Client: What chemical problem does this site on the DUF3572 domain-containing protein from Pseudorhodobacter sp. pose for an antibody Fv?

Consultant: It must fit two surfaces at once: helices mixing greasy and acidic side chains, and a tryptophan-rich tail with exposed backbone. All structures and binding changes here come from prediction, not measurement.

Client: The target is: MAGEKTDKARKSAETLGAQAFSWVADDADRLNAFMAMTGASPADVVKNINSAAFLGTVLDYVLTEDALVMAFCDSCNLPYAAVLQARGALPGGETWNWT

The starting Fv is: VH: QVQLQQSGAELARPGASVKLSCKASGYKSTYQIAQWLKQRPGQGLEWIGAILIFDGETKFTQKFKDKATLTADKSSTTAYMQLSSLASEDSAVYYCARRHITDPPTHYWGQGTTLTVSS VL: QAVVTQESALTTSPGETVTLTCRSSTGAVTTSNLANWVQEKPDHLFTGLIGGTSNRNPGVPARFSGSLIGDKAALIITGAQTEDEAIYFCALSYNNQFVFGGGTKLTVL

A model of the two together, with the target as the first chain:
Amino acid sequence: MAGEKTDKARKSAETLGAQAFSWVADDADRLNAFMAMTGASPADVVKNINSAAFLGTVLDYVLTEDALVMAFCDSCNLPYAAVLQARGALPGGETWNWT
Amino acid sequence: QVQLQQSGAELARPGASVKLSCKASGYKSTYQIAQWLKQRPGQGLEWIGAILIFDGETKFTQKFKDKATLTADKSSTTAYMQLSSLASEDSAVYYCARRHITDPPTHYWGQGTTLTVSS
Amino acid sequence: QAVVTQESALTTSPGETVTLTCRSSTGAVTTSNLANWVQEKPDHLFTGLIGGTSNRNPGVPARFSGSLIGDKAALIITGAQTEDEAIYFCALSYNNQFVFGGGTKLTVL
Repeated sequence: MAGEKTDKARKSAETLGAQAFSWVADDADRLNAFMAMTGASPADVVKNINSAAFLGTVLDYVLTEDALVMAFCDSCNLPYAAVLQARGALPGGETWNWT
Repeated sequence: QVQLQQSGAELARPGASVKLSCKASGYKSTYQIAQWLKQRPGQGLEWIGAILIFDGETKFTQKFKDKATLTADKSSTTAYMQLSSLASEDSAVYYCARRHITDPPTHYWGQGTTLTVSS
Repeated sequence: QAVVTQESALTTSPGETVTLTCRSSTGAVTTSNLANWVQEKPDHLFTGLIGGTSNRNPGVPARFSGSLIGDKAALIITGAQTEDEAIYFCALSYNNQFVFGGGTKLTVL
């Protein structure tokens, strides 16, 4: 039960992460800001594009501004809460806590 | 440079309630955690609880679960703490400390709000 | 409930390296405890220095560093300065809640 629920949440988060990357990459300003924030080169992006950890970093970029969350979610008809929920299900999001 | 502004000093009678505020300026995001801490004179710090500004979800230490209520205003990025049924032991300086959820887990601190509960 | 223990007081001199420690009653401190170090100066001026064991807050001088040493979290001040005279609190996270130590009063003579 827990494993099946975790697998579904992880898979859903990877899908949302991929959608978010497509949205980031569709605009040169967003893509440049993402690469500047993460230090990723275009080669790093190509190499890691299918990595769940990479998709987590894309969601970190989206979460930096409410305007980015709203624009992305509106473009995909997603609830705004979906981005934070997806981040928590991807690698590196497990260490987020109240403290 | 992140700046937090807490509300001014409060004087209250036993049994009353007060609402303290903590506003952050310059933020573009409501994905922030605001924590509240208590320091009584000559004593260390107690962690009261925290709130995520984005959705209003909260976490409390058991001791403060029935004493404190945390709320937030997303549009102004202001966090609030209401303390109820005030007693003399509630006299303290109260701090808010804040961070963005994507930042390293370090915090910016407000200047504190002094609450005095006098009979 | 966990108890977090710090040295009550330490004395150092300008230019010296001093290490403050933070011990958990529940066992060895790990990165999961997200050790935080906070400086208190007169008139209740609190500054967050280190969080998540070793992450320096923006604007905090490079002489402040954090790590795990043995079973404890540590704040290391390399080349202490007179303005570093303050009370330093450690906080450890347990189950998404911070527990604070009693603070260490650092004197720089």

Consultant: Numbering runs sequentially along each chain. I label antibody residues heavy or light; unlabelled ones are the target's. Initially, the heavy chain meets helical L63, D66, V69 and L84, while both chains surround the tail, W96 to T99.

Client: Would you keep heavy P105D with light N96S/F98S, or drop them?

Consultant: Keep them; predicted binding improves, making this the working design. Light S96 gives up asparagine's backbone hydrogen bond to W98, light S98 still meets T99, and heavy W47 now reaches W98. Smaller side chains may let the tail settle, though heavy D105, without steady contacts, could also contribute.

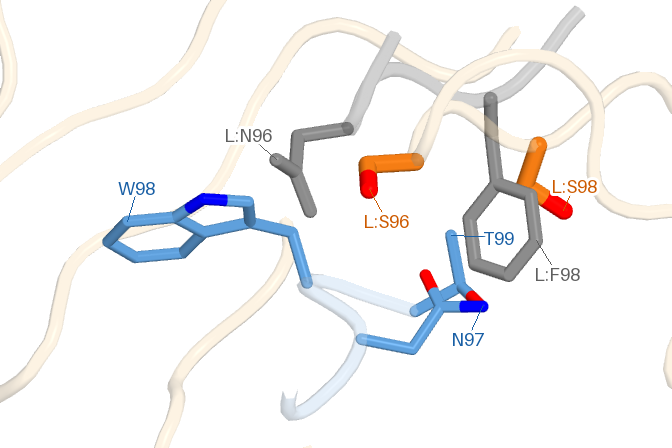
Light N96S/F98S beside N97, W98 and T99, with old side chains gray, new ones orange and target residues blue. These views use one predicted model apiece and draw its polar contacts as dashes; a bond that most other predictions lack is treated as absent in the text.

Client: What happens with heavy T30S/R99M?

Consultant: Predicted binding stays put, so neither is kept. Serine preserves the hydrogen bonds to D66. Methionine trades arginine's bonds to the tail backbone for packing against W98 and T99, perhaps an even exchange.

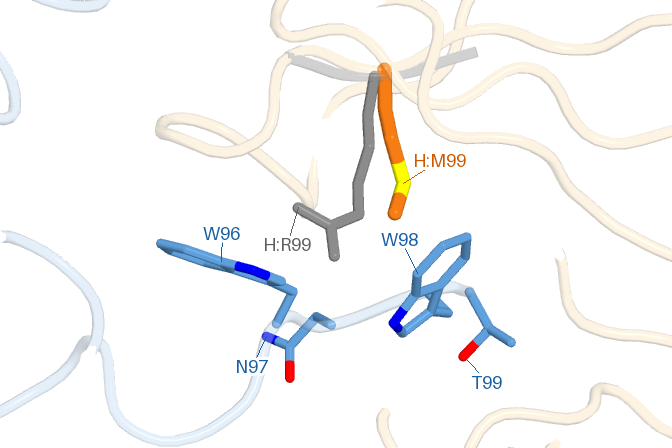
Heavy R99M beside W96, N97, W98 and T99.

Client: Does heavy T30A enhance binding?

Consultant: No, it reduces predicted binding. The backbone bond to D66 survives, but the side-chain bond and packing go. Since serine was tolerated, the hydroxyl probably matters in this setting.

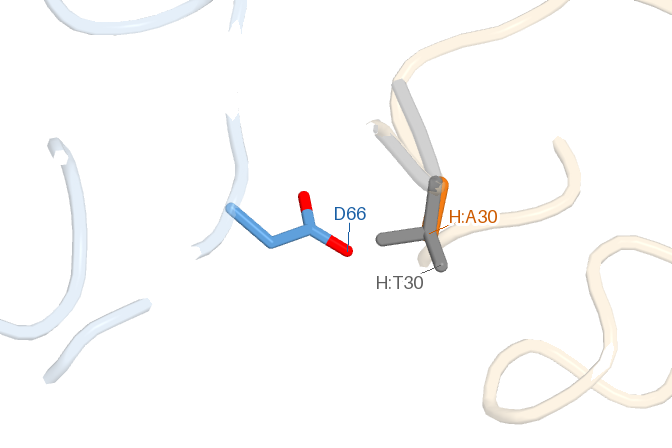
Heavy T30A beside D66.

Client: Does heavy Y31L/R99E with light S96K hurt?

Consultant: Yes, predicted binding suffers badly, and no reliable pose emerges. The mutations remove a ring lying against L63, V69 and L84 and alter charges beside the tail, but I can't apportion blame.

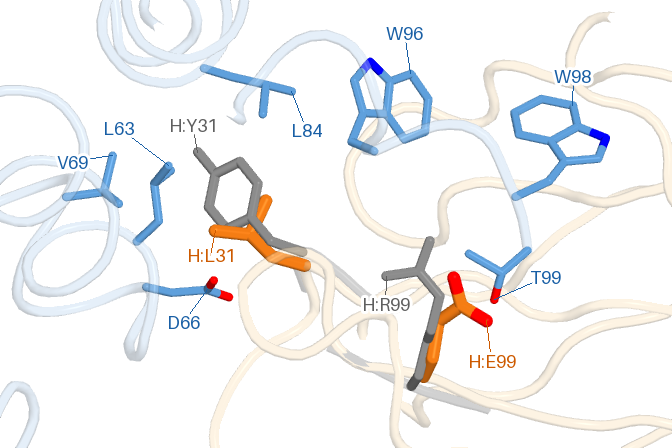
Heavy Y31L/R99E with L63, D66, V69, L84, W96, W98 and T99.

Client: Your verdict on heavy R99H with light S93D?

Consultant: Tighter, by prediction; this becomes the working design. Histidine retains the bond to N97's backbone. Light D93 hydrogen-bonds to and rests against T99, which serine only grazed, and heavy P104 meets N97. Better anchoring of the tail is plausible, though neither mutation is isolated.

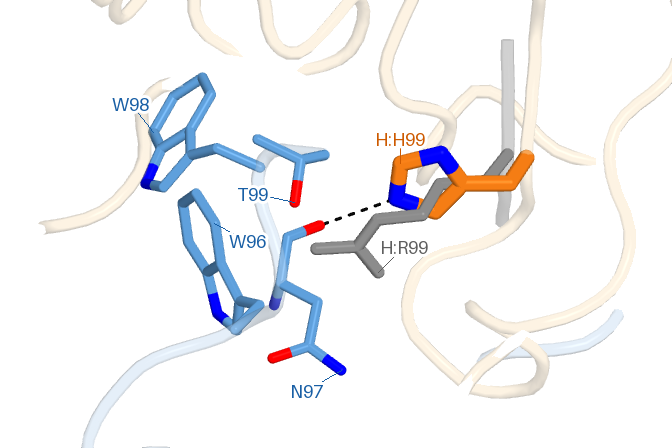
Heavy R99H beside W96, N97, W98 and T99.

Client: Would heavy Y31T/L52I with light S96L tighten or loosen the grip?

Consultant: Loosen it greatly, in the model. Heavy I52 and light L96 still meet W98, but light D93 loses its packing on T99. Threonine bonds to L63's backbone instead of covering L63, V69 and L84, probably a poor substitute for a ring.

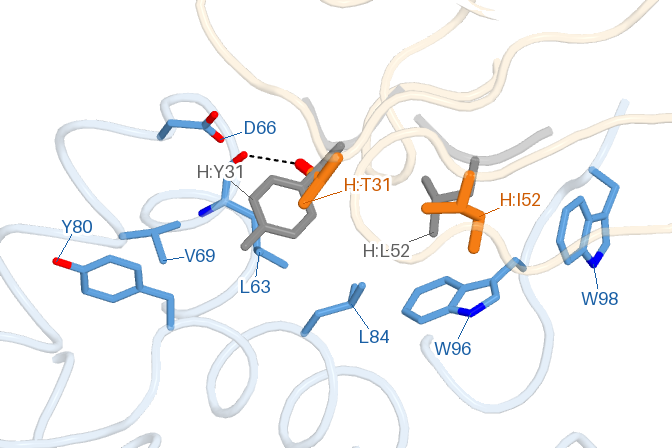
Heavy Y31T/L52I with L63, V69, L84, W96 and W98.

Client: Keep or drop heavy Y31F/I51V?

Consultant: Either way; predicted binding doesn't shift, and the working design stands. Phenylalanine covers the same hydrophobic patch, suggesting tyrosine's hydroxyl is dispensable. Heavy position 51 only brushes W98 with either residue.

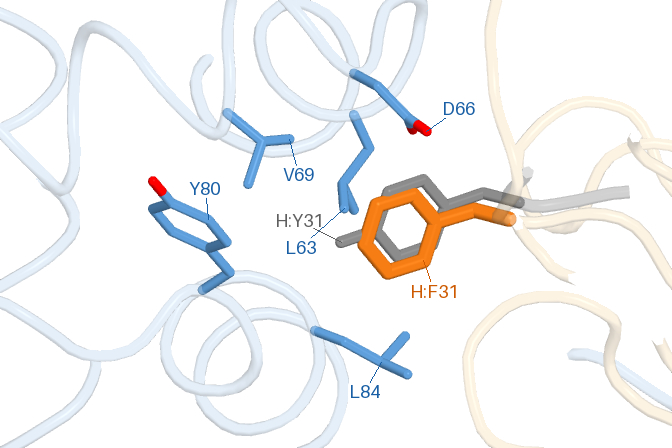
Heavy Y31F beside L63, V69 and L84.

Client: What does heavy I33V/T102P do?

Consultant: Predicted binding decreases. Valine adds W96 to its W98 contact, and proline extends from D60 to L63 and T64. However, heavy H100 loses its bond to L63's backbone, perhaps because proline constrains the loop.

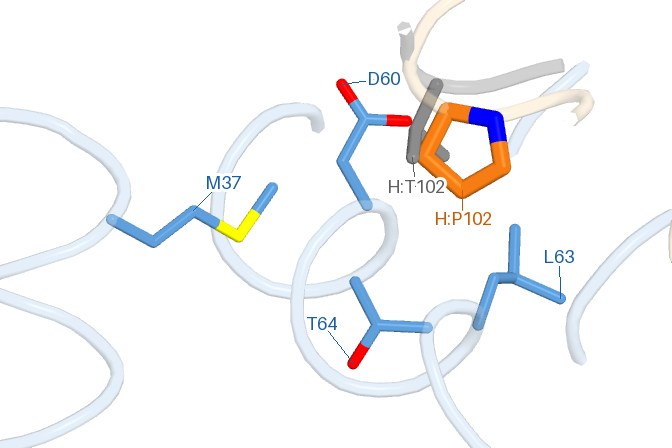
Heavy T102P beside D60, L63 and T64.

Client: Does heavy S29L strengthen binding?

Consultant: No, predicted binding falls sharply. Leucine lies against D66 and cannot make serine's bond to L63's backbone. Heavy K28 and T30 also lose backbone bonds to D66, so a greasy bulge seems to disrupt this polar network.

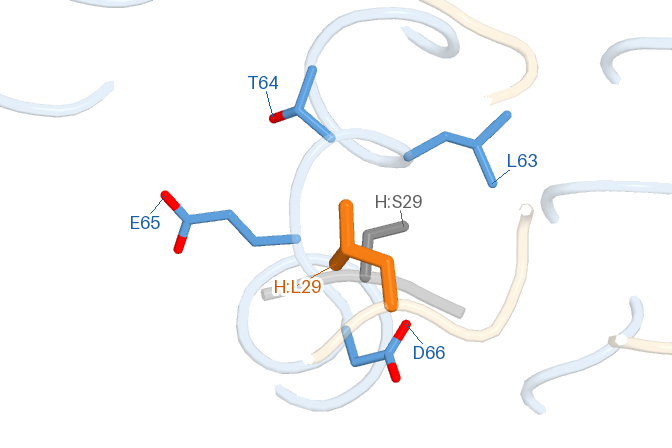
Heavy S29L beside L63, T64, E65 and D66.

Client: Is there any harm in heavy Y31F/I33T/A50K?

Consultant: Yes, a large predicted loss. Phenylalanine retains its contacts, but heavy positions 33, 50, 52 and 57 all stop packing against W98. Lysine bonds to N97's backbone instead. The likely cost is dismantling the tryptophan's pocket with polar replacements.

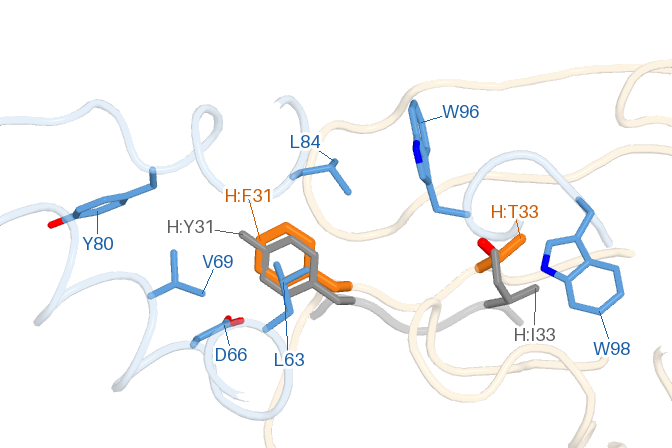
Heavy Y31F/I33T with L63, V69, L84, W96 and W98.

Client: Heavy L52V with light D93Y: tighter, looser or the same?

Consultant: Much looser, as modelled. Valine touches both W96 and W98, and tyrosine packs against W98 and T99. But aspartate's bond to T99 disappears, as does heavy W47's contact there. Added bulk may unseat the tail's end.

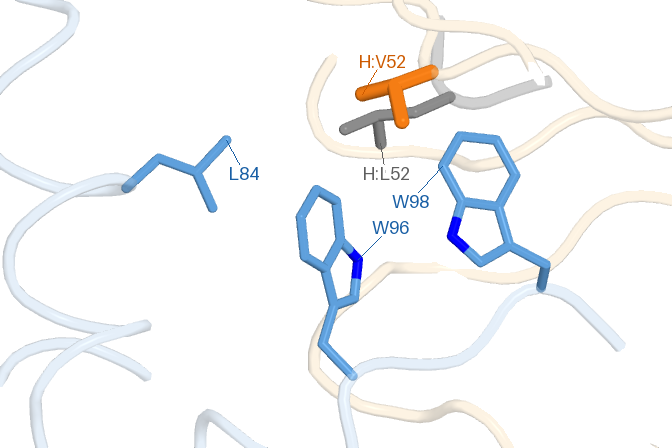
Heavy L52V beside L84, W96 and W98.

Client: How would heavy P104R with light S96R change the grip?

Consultant: I expect it to loosen. Heavy R104 exchanges packing on N97 for a bond to G92's backbone, while light R96 still meets W98. Neither new charge gains a salt bridge, which may make them costly to accommodate.

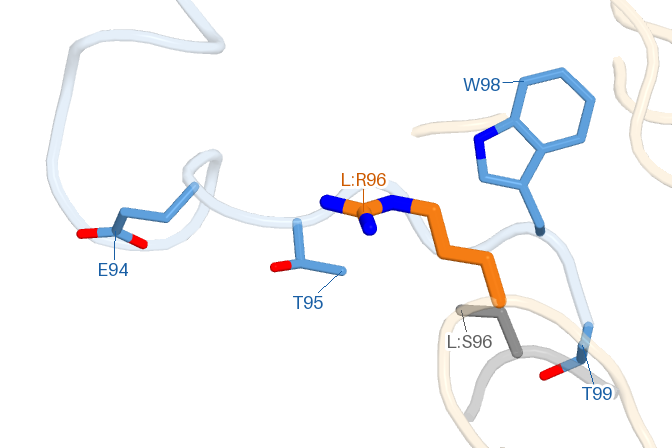
Light S96R beside E94, T95, W98 and T99.

Client: Would you keep heavy S29Y/T102N with light D93W?

Consultant: Drop them; predicted binding suffers severely, with no trustworthy pose to inspect. The old residues engaged L63, D60 and T99, respectively. Large rings replacing two small hydrogen-bonding side chains are plausible culprits.

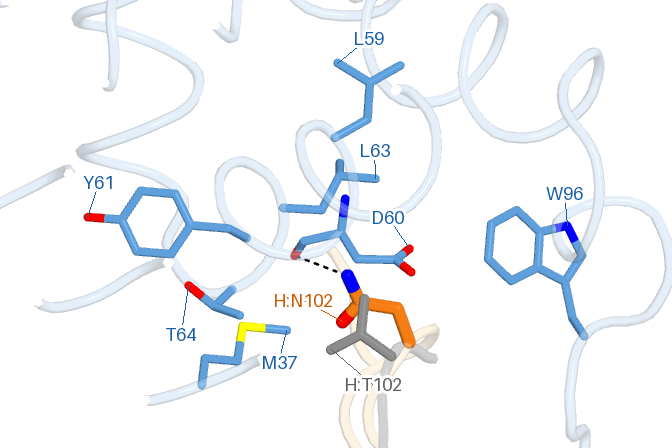
Heavy T102N with nearby D60, L63 and T64.

Client: What happens if I introduce heavy F54V?

Consultant: Predicted binding increases, giving a new working design. Valine scarcely reaches L84, which phenylalanine packed against. Meanwhile, heavy S29 switches its bond from L63 to D66, heavy Y31 gains D66 and heavy H100 gains T64, though heavy K28 lets go. Removing the ring may let the helices sit better.

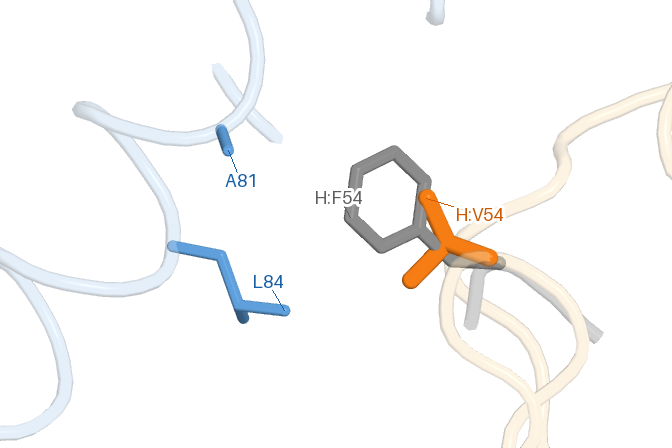
Heavy F54V beside A81 and L84.

Client: Does heavy K28G/T30A/H107K enhance binding?

Consultant: Yes, by prediction, and all three join the working design. Heavy position 28 has no steady contact before or after, and heavy K107 retains histidine's bond to T99's backbone. Alanine again sacrifices a side-chain bond to D66, perhaps affordable now that heavy S29 supplies one. The contacts don't explain the gain.

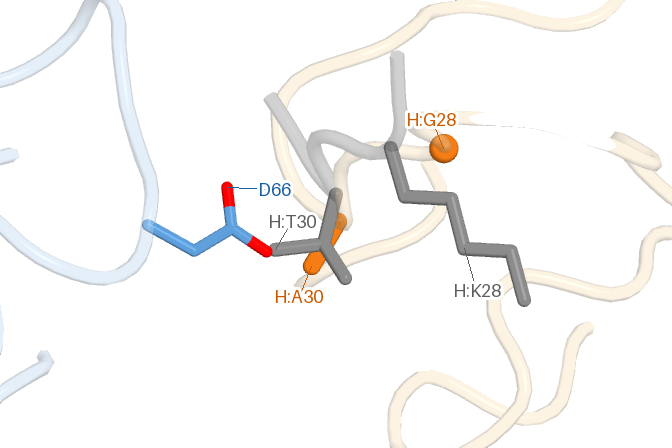
Heavy K28G/T30A near D66.

Client: Does heavy A50P/T102V hurt?

Consultant: No, it's predicted to be essentially neutral, so the working design stays. Proline meets W98 as alanine did. Valine, shaped like threonine, keeps D60 and swaps L63 for T64, suggesting that hydroxyl is unnecessary.

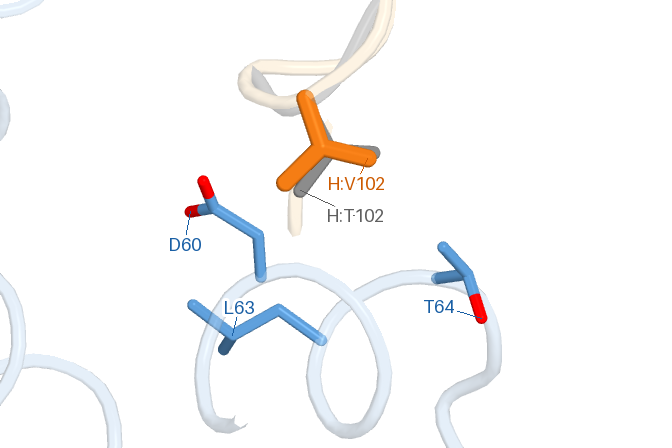
Heavy T102V beside D60, L63 and T64.

Client: Your verdict on heavy H99K/P104F?

Consultant: Far looser, in the prediction. Lysine keeps the N97 backbone bond and adds T99 packing, while phenylalanine still meets N97. Heavy I101 loses W96, hinting at a shifted loop, but the contacts hardly account for so large a drop.

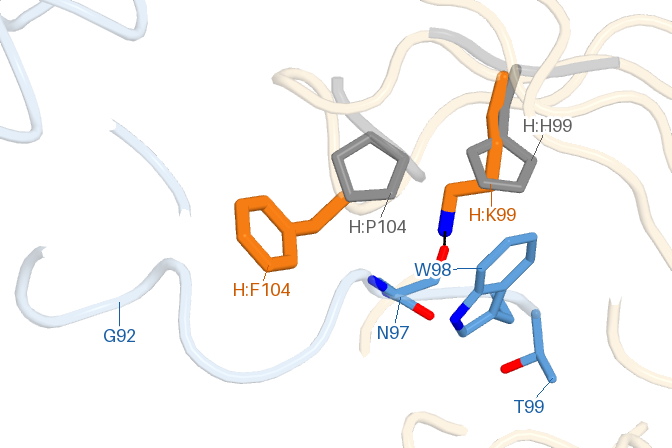
Heavy H99K/P104F with G92, N97, W98 and T99.

Client: Which design comes out best?

Consultant: The one carrying heavy K28G/T30A/F54V/R99H/P105D/H107K and light S93D/N96S/F98S. It is predicted to bind far better than the start, with a confidently modelled interface.

Its sequence is: VH: QVQLQQSGAELARPGASVKLSCKASGYGSAYQIAQWLKQRPGQGLEWIGAILIVDGETKFTQKFKDKATLTADKSSTTAYMQLSSLASEDSAVYYCARHHITDPDTKYWGQGTTLTVSS VL: QAVVTQESALTTSPGETVTLTCRSSTGAVTTSNLANWVQEKPDHLFTGLIGGTSNRNPGVPARFSGSLIGDKAALIITGAQTEDEAIYFCALDYNSQSVFGGGTKLTVL

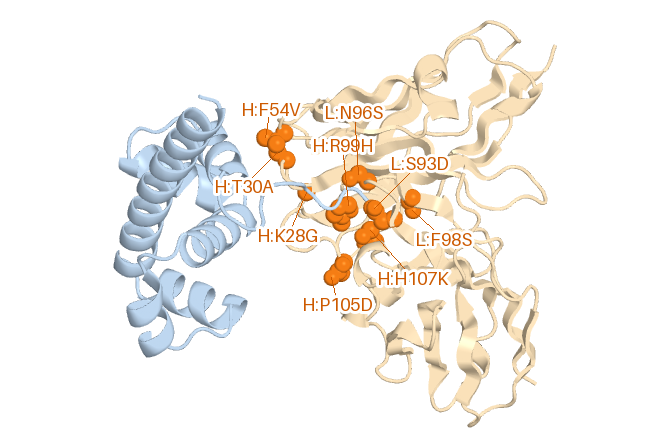
The final complex, target pale blue and binder pale orange, with side chains that differ from the start as orange spheres.

Client: So what does this target want from a binder?

Consultant: On the helices, the predictions favor an aromatic ring at heavy 31 over L63, V69 and L84, a small polar residue at heavy 29, and a hydroxyl at heavy 29 or 30 bonded to D66. Valine beats phenylalanine at heavy 54, and threonine or valine suits heavy 102.

At the tail, they favor a nonpolar lining for W98 at heavy 33, 50 and 52, backbone hydrogen bonds from heavy Q35, H99 and K107, light D93 bonded to T99, and small serines at light 96 and 98.

They argue against bulk at heavy 29 and, less certainly because those mutations came in groups, against large residues at light 93 or 96, losing the ring at heavy 31, and making the W98 pocket polar.